# Design review: a minibinder against a DUF7426 domain-containing protein

Target, a DUF7426 domain-containing protein from Microbacteriaceae (possibly a single domain): MTVSGAVDFAQWAAPDLVLTLGERVYNVVPPSVEQARKVIALAARGEVNLRIVRGKIPEAAQQVLATIGPLERPGLGDAAAQMMADGIPVETIDRMHYYAIFYWTRGKEYADALAVALWAPRADAPDGGDGPAPKARARSPRRSGRNTA

Starting design, a 91-residue minibinder: SPPEFYLLMMKKLHKNKDGSITEYTVTVDLFISADGEDVEAIVSFNSKKRKESYYFESDEISDVTDDNVNDVMNEIYEKAKKQFKKDVDAQ

Predicted complex (target, then binder):
């Protein structure tokens, strides 16, 4: 039975987040309402822990965080299982999850900038053959210009 | 009842002291705890050059009702915008 008069919303639906790793492509669907609450709570915790916001983790966010299982990755949906099945290292999966959390809550530009700050090779360690994965210092907007206060 | 989250995302323009204009993506997150006792907010301003985030707690936020959530979120935005302008213009 077809529903007469239905509106096809596909052209305005939120698109998937597409993550690539080498030849692999992961399509991460936008979070459901329940998953979105968890993603928002994770983003709030992340911003507090990264000192992007000066304050505490909101009480409501703490309540939602308490419901997130230790291996649950609400920002990745079913893609997390696909990454695991492909043998992607858990630390890389967790980085993709962290990126997705901010992508969903703050947008692509924010997530890209944060990823560069956290994981890109440092510009100020050019010859370090011994440098670990970049521990780029998060760039606070208050640090623009490089002047010391 | 479960905690409630309310979200607003917008693009805003800011005129810098040197006359240039920067576009910011601004998010307002309003958090209401399960018992309603803790009402808190985070407002984030994000551009290619600068990120500023501001935390507000219950005594800085007007009482939230079923009918005024959007007004409260806009009020919080305006408070954050005042602090944002001070921080950006300070240096």
């Amino acid at each position: 039975m077809t529903v007469s008069g239905a509106v096809d919303f596909a052209q305005w639906a939120a698109p998937d987040l597409v993550l690539t790793l080498g030849e692999r492509v992961y399509n991460v669907v936008p979070p459901s309402v329940e998953q979105a609450r968890k993603v928002i709570a994770l983003a709030a915790r992340g911003e507090v822990n990264l000192r992007i916001v000066r304050g505490k983790i909101p009480e409501a966010a703490q309540q939602v965080l308490a419901t997130i299982g230790p291996l649950e990755r609400p920002g990745l949906g079913d893609a997390a299982a696909q990454m695991m099945a492909d043998g992607i290292p858990v630390e890389t999966i967790d980085r993709m999850h962290y990126y997705a959390i901010f992508y969903w809550t703050r947008g692509k530009e924010y997530a890209d900038a944060l990823a560069v700050a956290l994981w890109a090779p440092r510009a100020d360690a050019p010859d370090g053959g011994d440098g670990p994965a970049p521990k780029a210092r998060a760039r606070s907007p208050r640090r623009s210009g490089r002047n010391t206060a | 009842s479960p905690p409630e989250f309310y979200l607003l995302m917008m693009k805003k323009l800011h005129k810098n002291k040197d006359g240039s204009i920067t576009e910011y993506t601004v998010t307002v997150d309003l958090f209401i705890s399960a018992d309603g006792e803790d009402v808190e907010a985070i407002v984030s301003f994000n551009s290619k050059k600068r990120k500023e985030s501001y935390y507000f707690e219950s005594d800085e936020i007007s009482d939230v009702t079923d009918d005024n959530v959007n007004d409260v979120m806009n009020e919080i935005y305006e408070k954050a915008k005042k602090q944002f302008k001070k921080d950006v213009d300070a240096q």

The site combined a nonpolar patch (target Ile40, Ala44, Pro58, Ala60, Ala61 and Val64) with polar neighbours, including Lys56, Glu59 and Gln63. Target Arg106, Glu109 and Tyr110 formed another contact region. The binder met these surfaces with four strands and their adjoining loops.

All structures and effects on binding described here were computed, not measured in a laboratory.

## The strands facing the target

Trial 1 made Glu40Asn in binder strand 3 and gave a large predicted loss against the starting design. The glutamate had formed a salt bridge with target Lys56, rested on Pro58 and hydrogen-bonded to the Glu59 backbone. The variant could not be placed reliably on the target, perhaps because the shorter, neutral asparagine could not sustain those interactions.

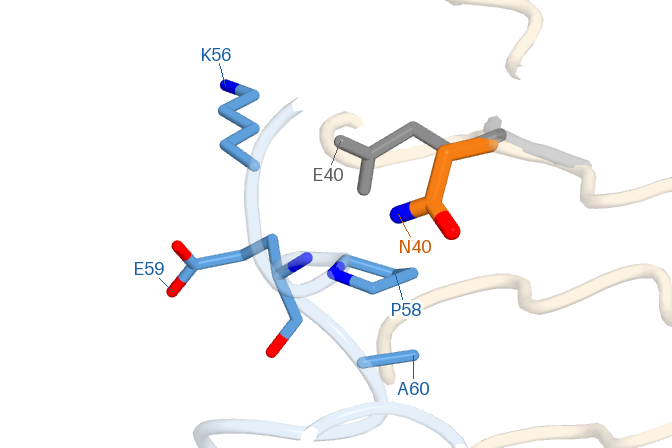
Glu40Asn laid onto the earlier pose, with the old side chain gray, the new one orange and target Lys56, Pro58, Glu59 and Ala60 blue. Each close-up shows one of several predicted models, with close polar atoms joined by dashes; the description keeps to bonds found in a majority of the models.

With Tyr55Thr in strand 4, trial 2, the modelled interaction got weaker. The tyrosine had lain against target Gly55, whereas threonine only grazed Val53, Arg54 and Ser144. The binder shifted, losing its Ser53 packing and the hydrogen bond from its Lys48 backbone to target Glu109. A broad ring may suit the flat surface that a glycine exposes.

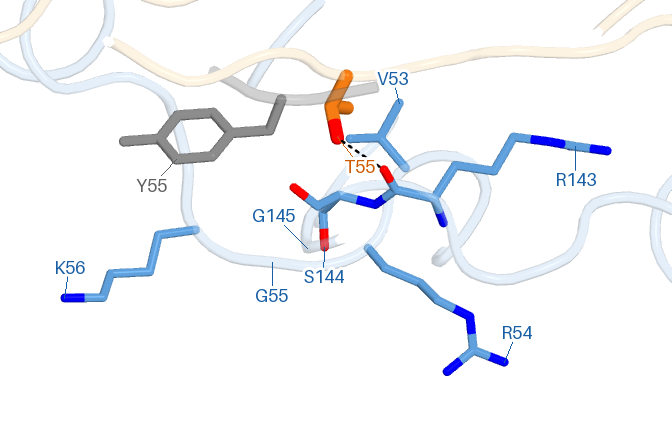
Tyr55Thr with target Val53, Arg54, Gly55 and Ser144.

The trial 3 variant, Phe31Gln in strand 2, was predicted to bind far more weakly. Phenylalanine had nestled among target Ile40, Ala44, Pro58 and Ala61, and no dependable arrangement emerged with glutamine. A polar amide was probably a poor match for this hydrophobic patch.

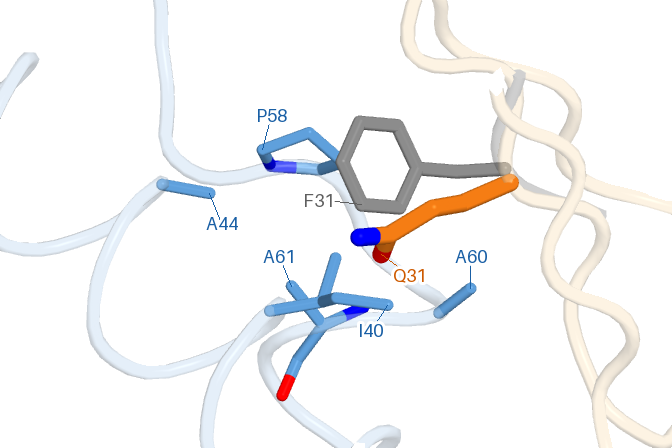
Phe31Gln laid onto the earlier pose, beside target Ile40, Ala44, Pro58 and Ala61.

Trial 4, Ser44Val in strand 3, brought a predicted gain and replaced the starting design as the current lead. Serine had scarcely reached target Glu47, Arg106 and Tyr110. Valine sat against Arg106 and Tyr110, and binder Thr27 gained a hydrogen bond to Arg106. The methyl groups plausibly complemented the tyrosine ring and the arginine's hydrocarbon stem.

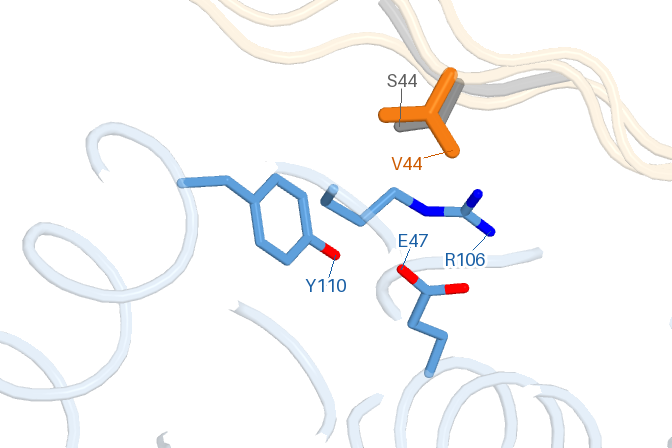
Ser44Val with target Glu47, Arg106 and Tyr110.

In trial 5, Phe31Ser made the modelled interaction much weaker. In the current lead, the ring had touched target Ile40, Pro58 and Ala61, while the serine variant had no trustworthy placement. Together with glutamine, this suggested that the position needed nonpolar bulk.

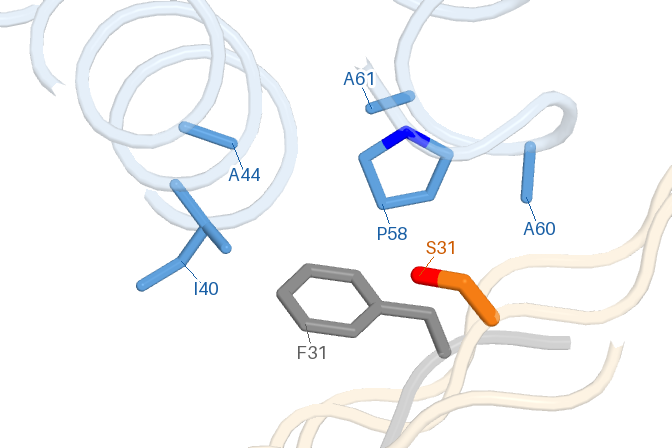
Phe31Ser with target Ile40, Ala44, Pro58 and Ala61.

## Around target Glu109 and Tyr110

Asn46Ser in strand 3 produced a predicted loss in trial 6. Asparagine had leaned on target Tyr110, which serine only brushed. The shorter side chain apparently lacked the reach to cover the ring.

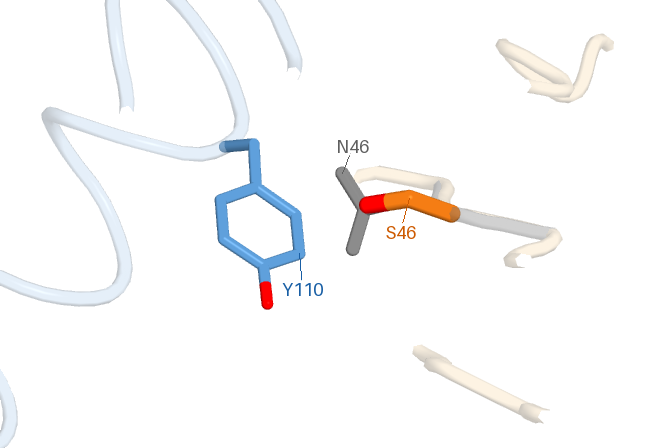
Asn46Ser beside target Tyr110, with the old binder laid onto the new pose.

Trial 7 introduced Ser47His at the end of strand 3, and the design was predicted to bind more weakly. Serine had made glancing contact with target Glu109. Histidine found no consistent partner, and neighbouring binder Lys48 lost its packing against Glu109, so the larger residue may have disturbed the adjoining loop.

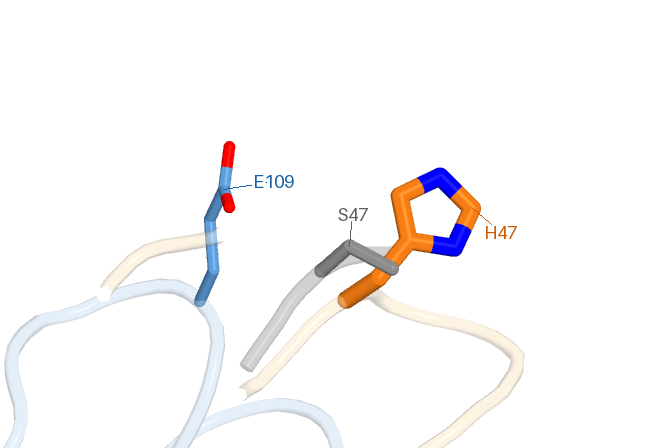
Ser47His with target Glu109.

With Lys51Ile in strand 4, trial 8, the modelled interaction got stronger, and the substitution joined Val44 in the current lead. Both side chains lay against target Tyr110, so the contacts alone did not explain the difference. Isoleucine may have offered a better nonpolar surface or steadied the strand, as beta-branched residues often do.

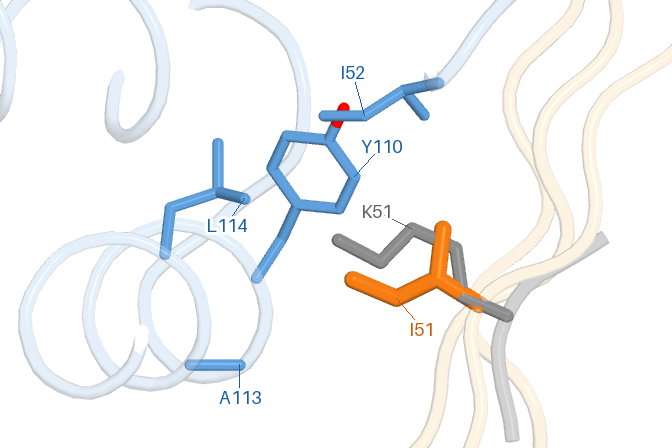
Lys51Ile with target Ile52, Tyr110, Ala113 and Leu114.

## The nonpolar patch and its rim

Trial 9 placed Ser33Trp in the loop after strand 2, with a large predicted loss. Serine had touched target Glu59, and tryptophan extended to Ala60 and Gln63 as well. However, binder Ala34 lost its backbone hydrogen bond to Gln63, and binder Asp38 its packing against Glu59. The bulky ring probably crowded a closely fitted loop.

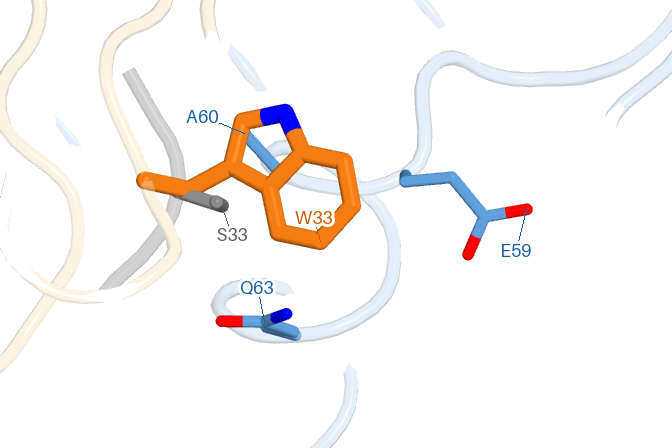
Ser33Trp beside target Glu59, Ala60 and Gln63, with the old binder laid onto the new pose.

Phe31Leu, in trial 10, left predicted binding about the same and was not kept. Phenylalanine had spanned target Ile40, Ala44, Pro58 and Ala61, of which leucine retained only Pro58. The binder moved, and its Phe5 lost contact with target Ala61. Compared with glutamine and serine, leucine suggested that hydrophobic character mattered more here than aromaticity.

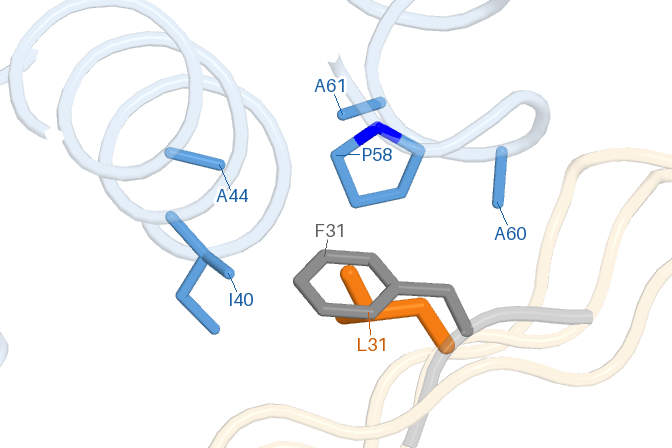
Phe31Leu with target Ile40, Ala44, Pro58 and Ala61.

In trial 11, Pro3Gln in the binder's N-terminal loop weakened the modelled interaction. Proline had rested on target Ala60 and Val64, with a backbone hydrogen bond to Arg37. In a shifted pose, glutamine kept that packing and hydrogen-bonded to Arg37 and Gln63, while binder Ser33 reached Ala60. These contacts did not account for the loss, though proline's rigidity may have mattered.

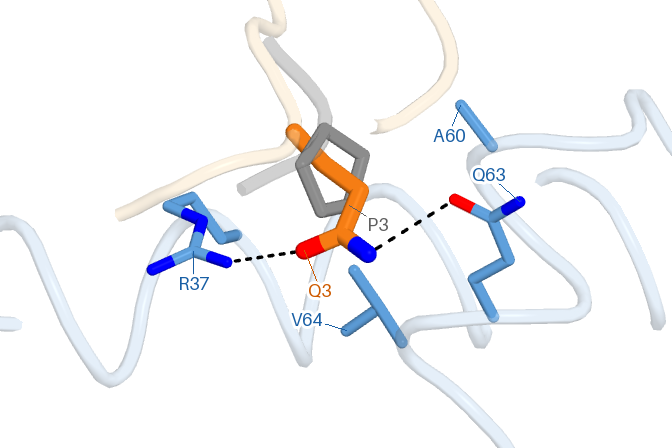
Pro3Gln with target Arg37, Ala60, Gln63 and Val64.

Trial 12, Phe5Glu in strand 1, made no appreciable difference to predicted binding, and the current lead stood. The ring had covered target Arg37, Ile40, Ala41, Ala60, Ala61 and Val64, whereas glutamate met only Arg37 and Ile40. The ring seemingly contributed less than its wide footprint implied.

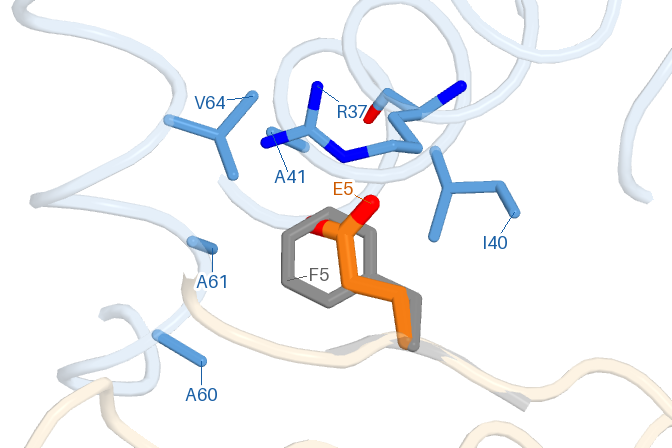
Phe5Glu beside target Arg37, Ile40 and Val64, with the old binder laid onto the new pose.

The modelled interaction was essentially unchanged by Asp38Asn in trial 13, and the substitution was set aside. Aspartate, in the loop before strand 3, had placed a negative charge near target Glu59. Asparagine removed that charge and kept the contact as the binder shifted. Any repulsion was probably minor, or its relief was offset by the movement.

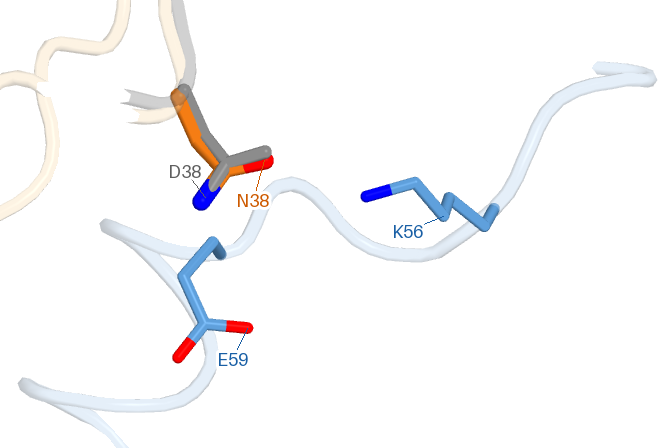
Asp38Asn beside target Lys56 and Glu59, with the old binder laid onto the new pose.

The trial 14 variant, Phe5Ile, was predicted to bind more tightly and became the current lead. Of the ring's partners, isoleucine kept only target Ile40 and Val64. The binder resettled, bringing its Leu7 against target Thr105 and its Asp29 against target Ile40. Since glutamate had merely matched phenylalanine, a compact, branched hydrophobe may have helped by letting neighbouring residues seat better.

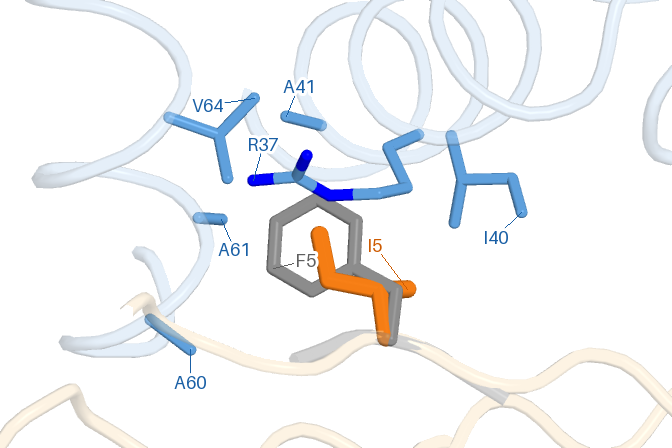
Phe5Ile beside target Arg37, Ile40 and Val64, with the old binder laid onto the new pose.

## The target loops at Ile52 and Arg139

Trial 15 made Asp87Asn in the binder's helix, with about the same predicted binding, and it was not carried forward. Aspartate had formed a salt bridge with target Arg139, while asparagine held no lasting contact. That ion pair appeared to add little, as is common for charges exposed to water.

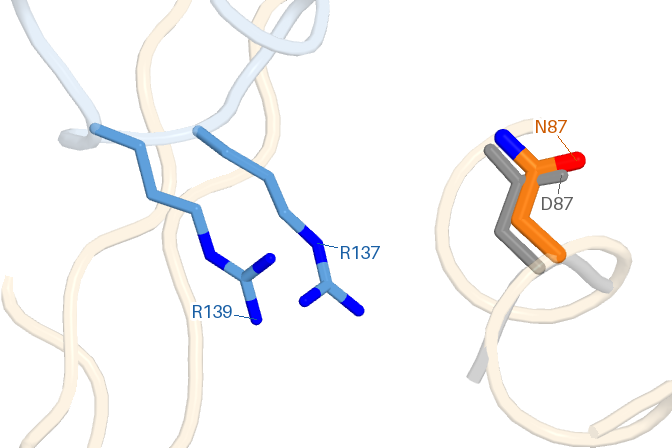
Asp87Asn with target Arg137 and Arg139.

Ser53Glu in strand 4 gave a predicted loss in trial 16. Serine had hydrogen-bonded to the backbone of target Ile52, and its own backbone had paired with that of Arg139. Glutamate merely rested against Ile52. The pose changed, separating binder Leu7 from target Thr105 and binder Ile42 from target Pro58. A small hydroxyl probably fitted this close approach better than a long, charged side chain.

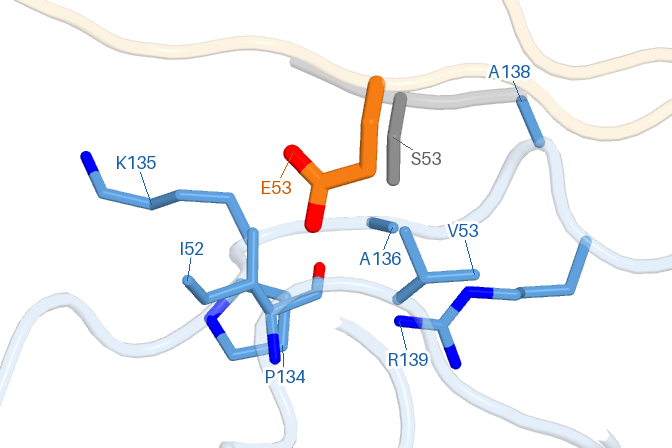
Ser53Glu with target Ile52, Val53 and Arg139.

## The interface as a whole

The best design carried Phe5Ile, Ser44Val and Lys51Ile, and was predicted to bind far more tightly than the starting design, with a confidently modelled interface.

Final design: SPPEIYLLMMKKLHKNKDGSITEYTVTVDLFISADGEDVEAIVVFNSKKRIESYYFESDEISDVTDDNVNDVMNEIYEKAKKQFKKDVDAQ

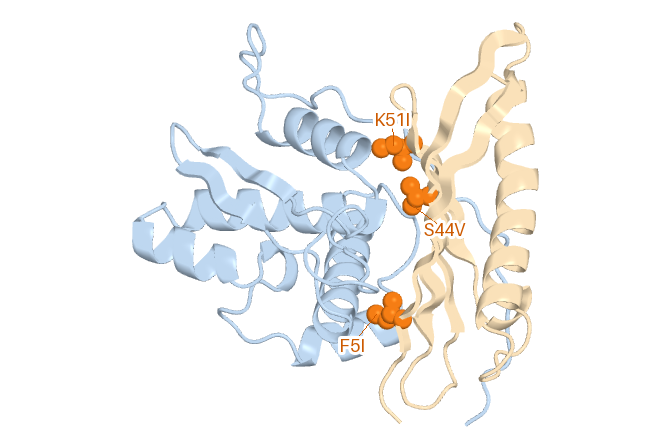
The whole final complex, with the target pale blue, the binder pale orange and the side chains that differ from the start as orange spheres.

On the target's nonpolar patch, the predictions favored a sizeable hydrophobe at binder position 31, either phenylalanine or leucine, and isoleucine at position 5. At the rim they favored binder Pro3, a small Ser33, and Glu40, whose hydrogen bond to the target Glu59 backbone persisted in the final design although its salt bridge did not. Against target Tyr110 they preferred branched hydrophobes at binder positions 44 and 51 and asparagine at 46, with serine alongside at 47. Binder Ser53 and Tyr55 were also worth retaining. Binder Thr27 and Asp29 supplied polar partners for target Arg106, but were never varied.

The predictions argued against polar residues at binder position 31, bulk at 33 or 47, shorter side chains at 40, 46 or 55, and glutamate at 53, while the charges at 38 and 87 were individually dispensable. Overall, they favored compact nonpolar packing along the strands and intact backbone hydrogen bonds over simply touching more of the target.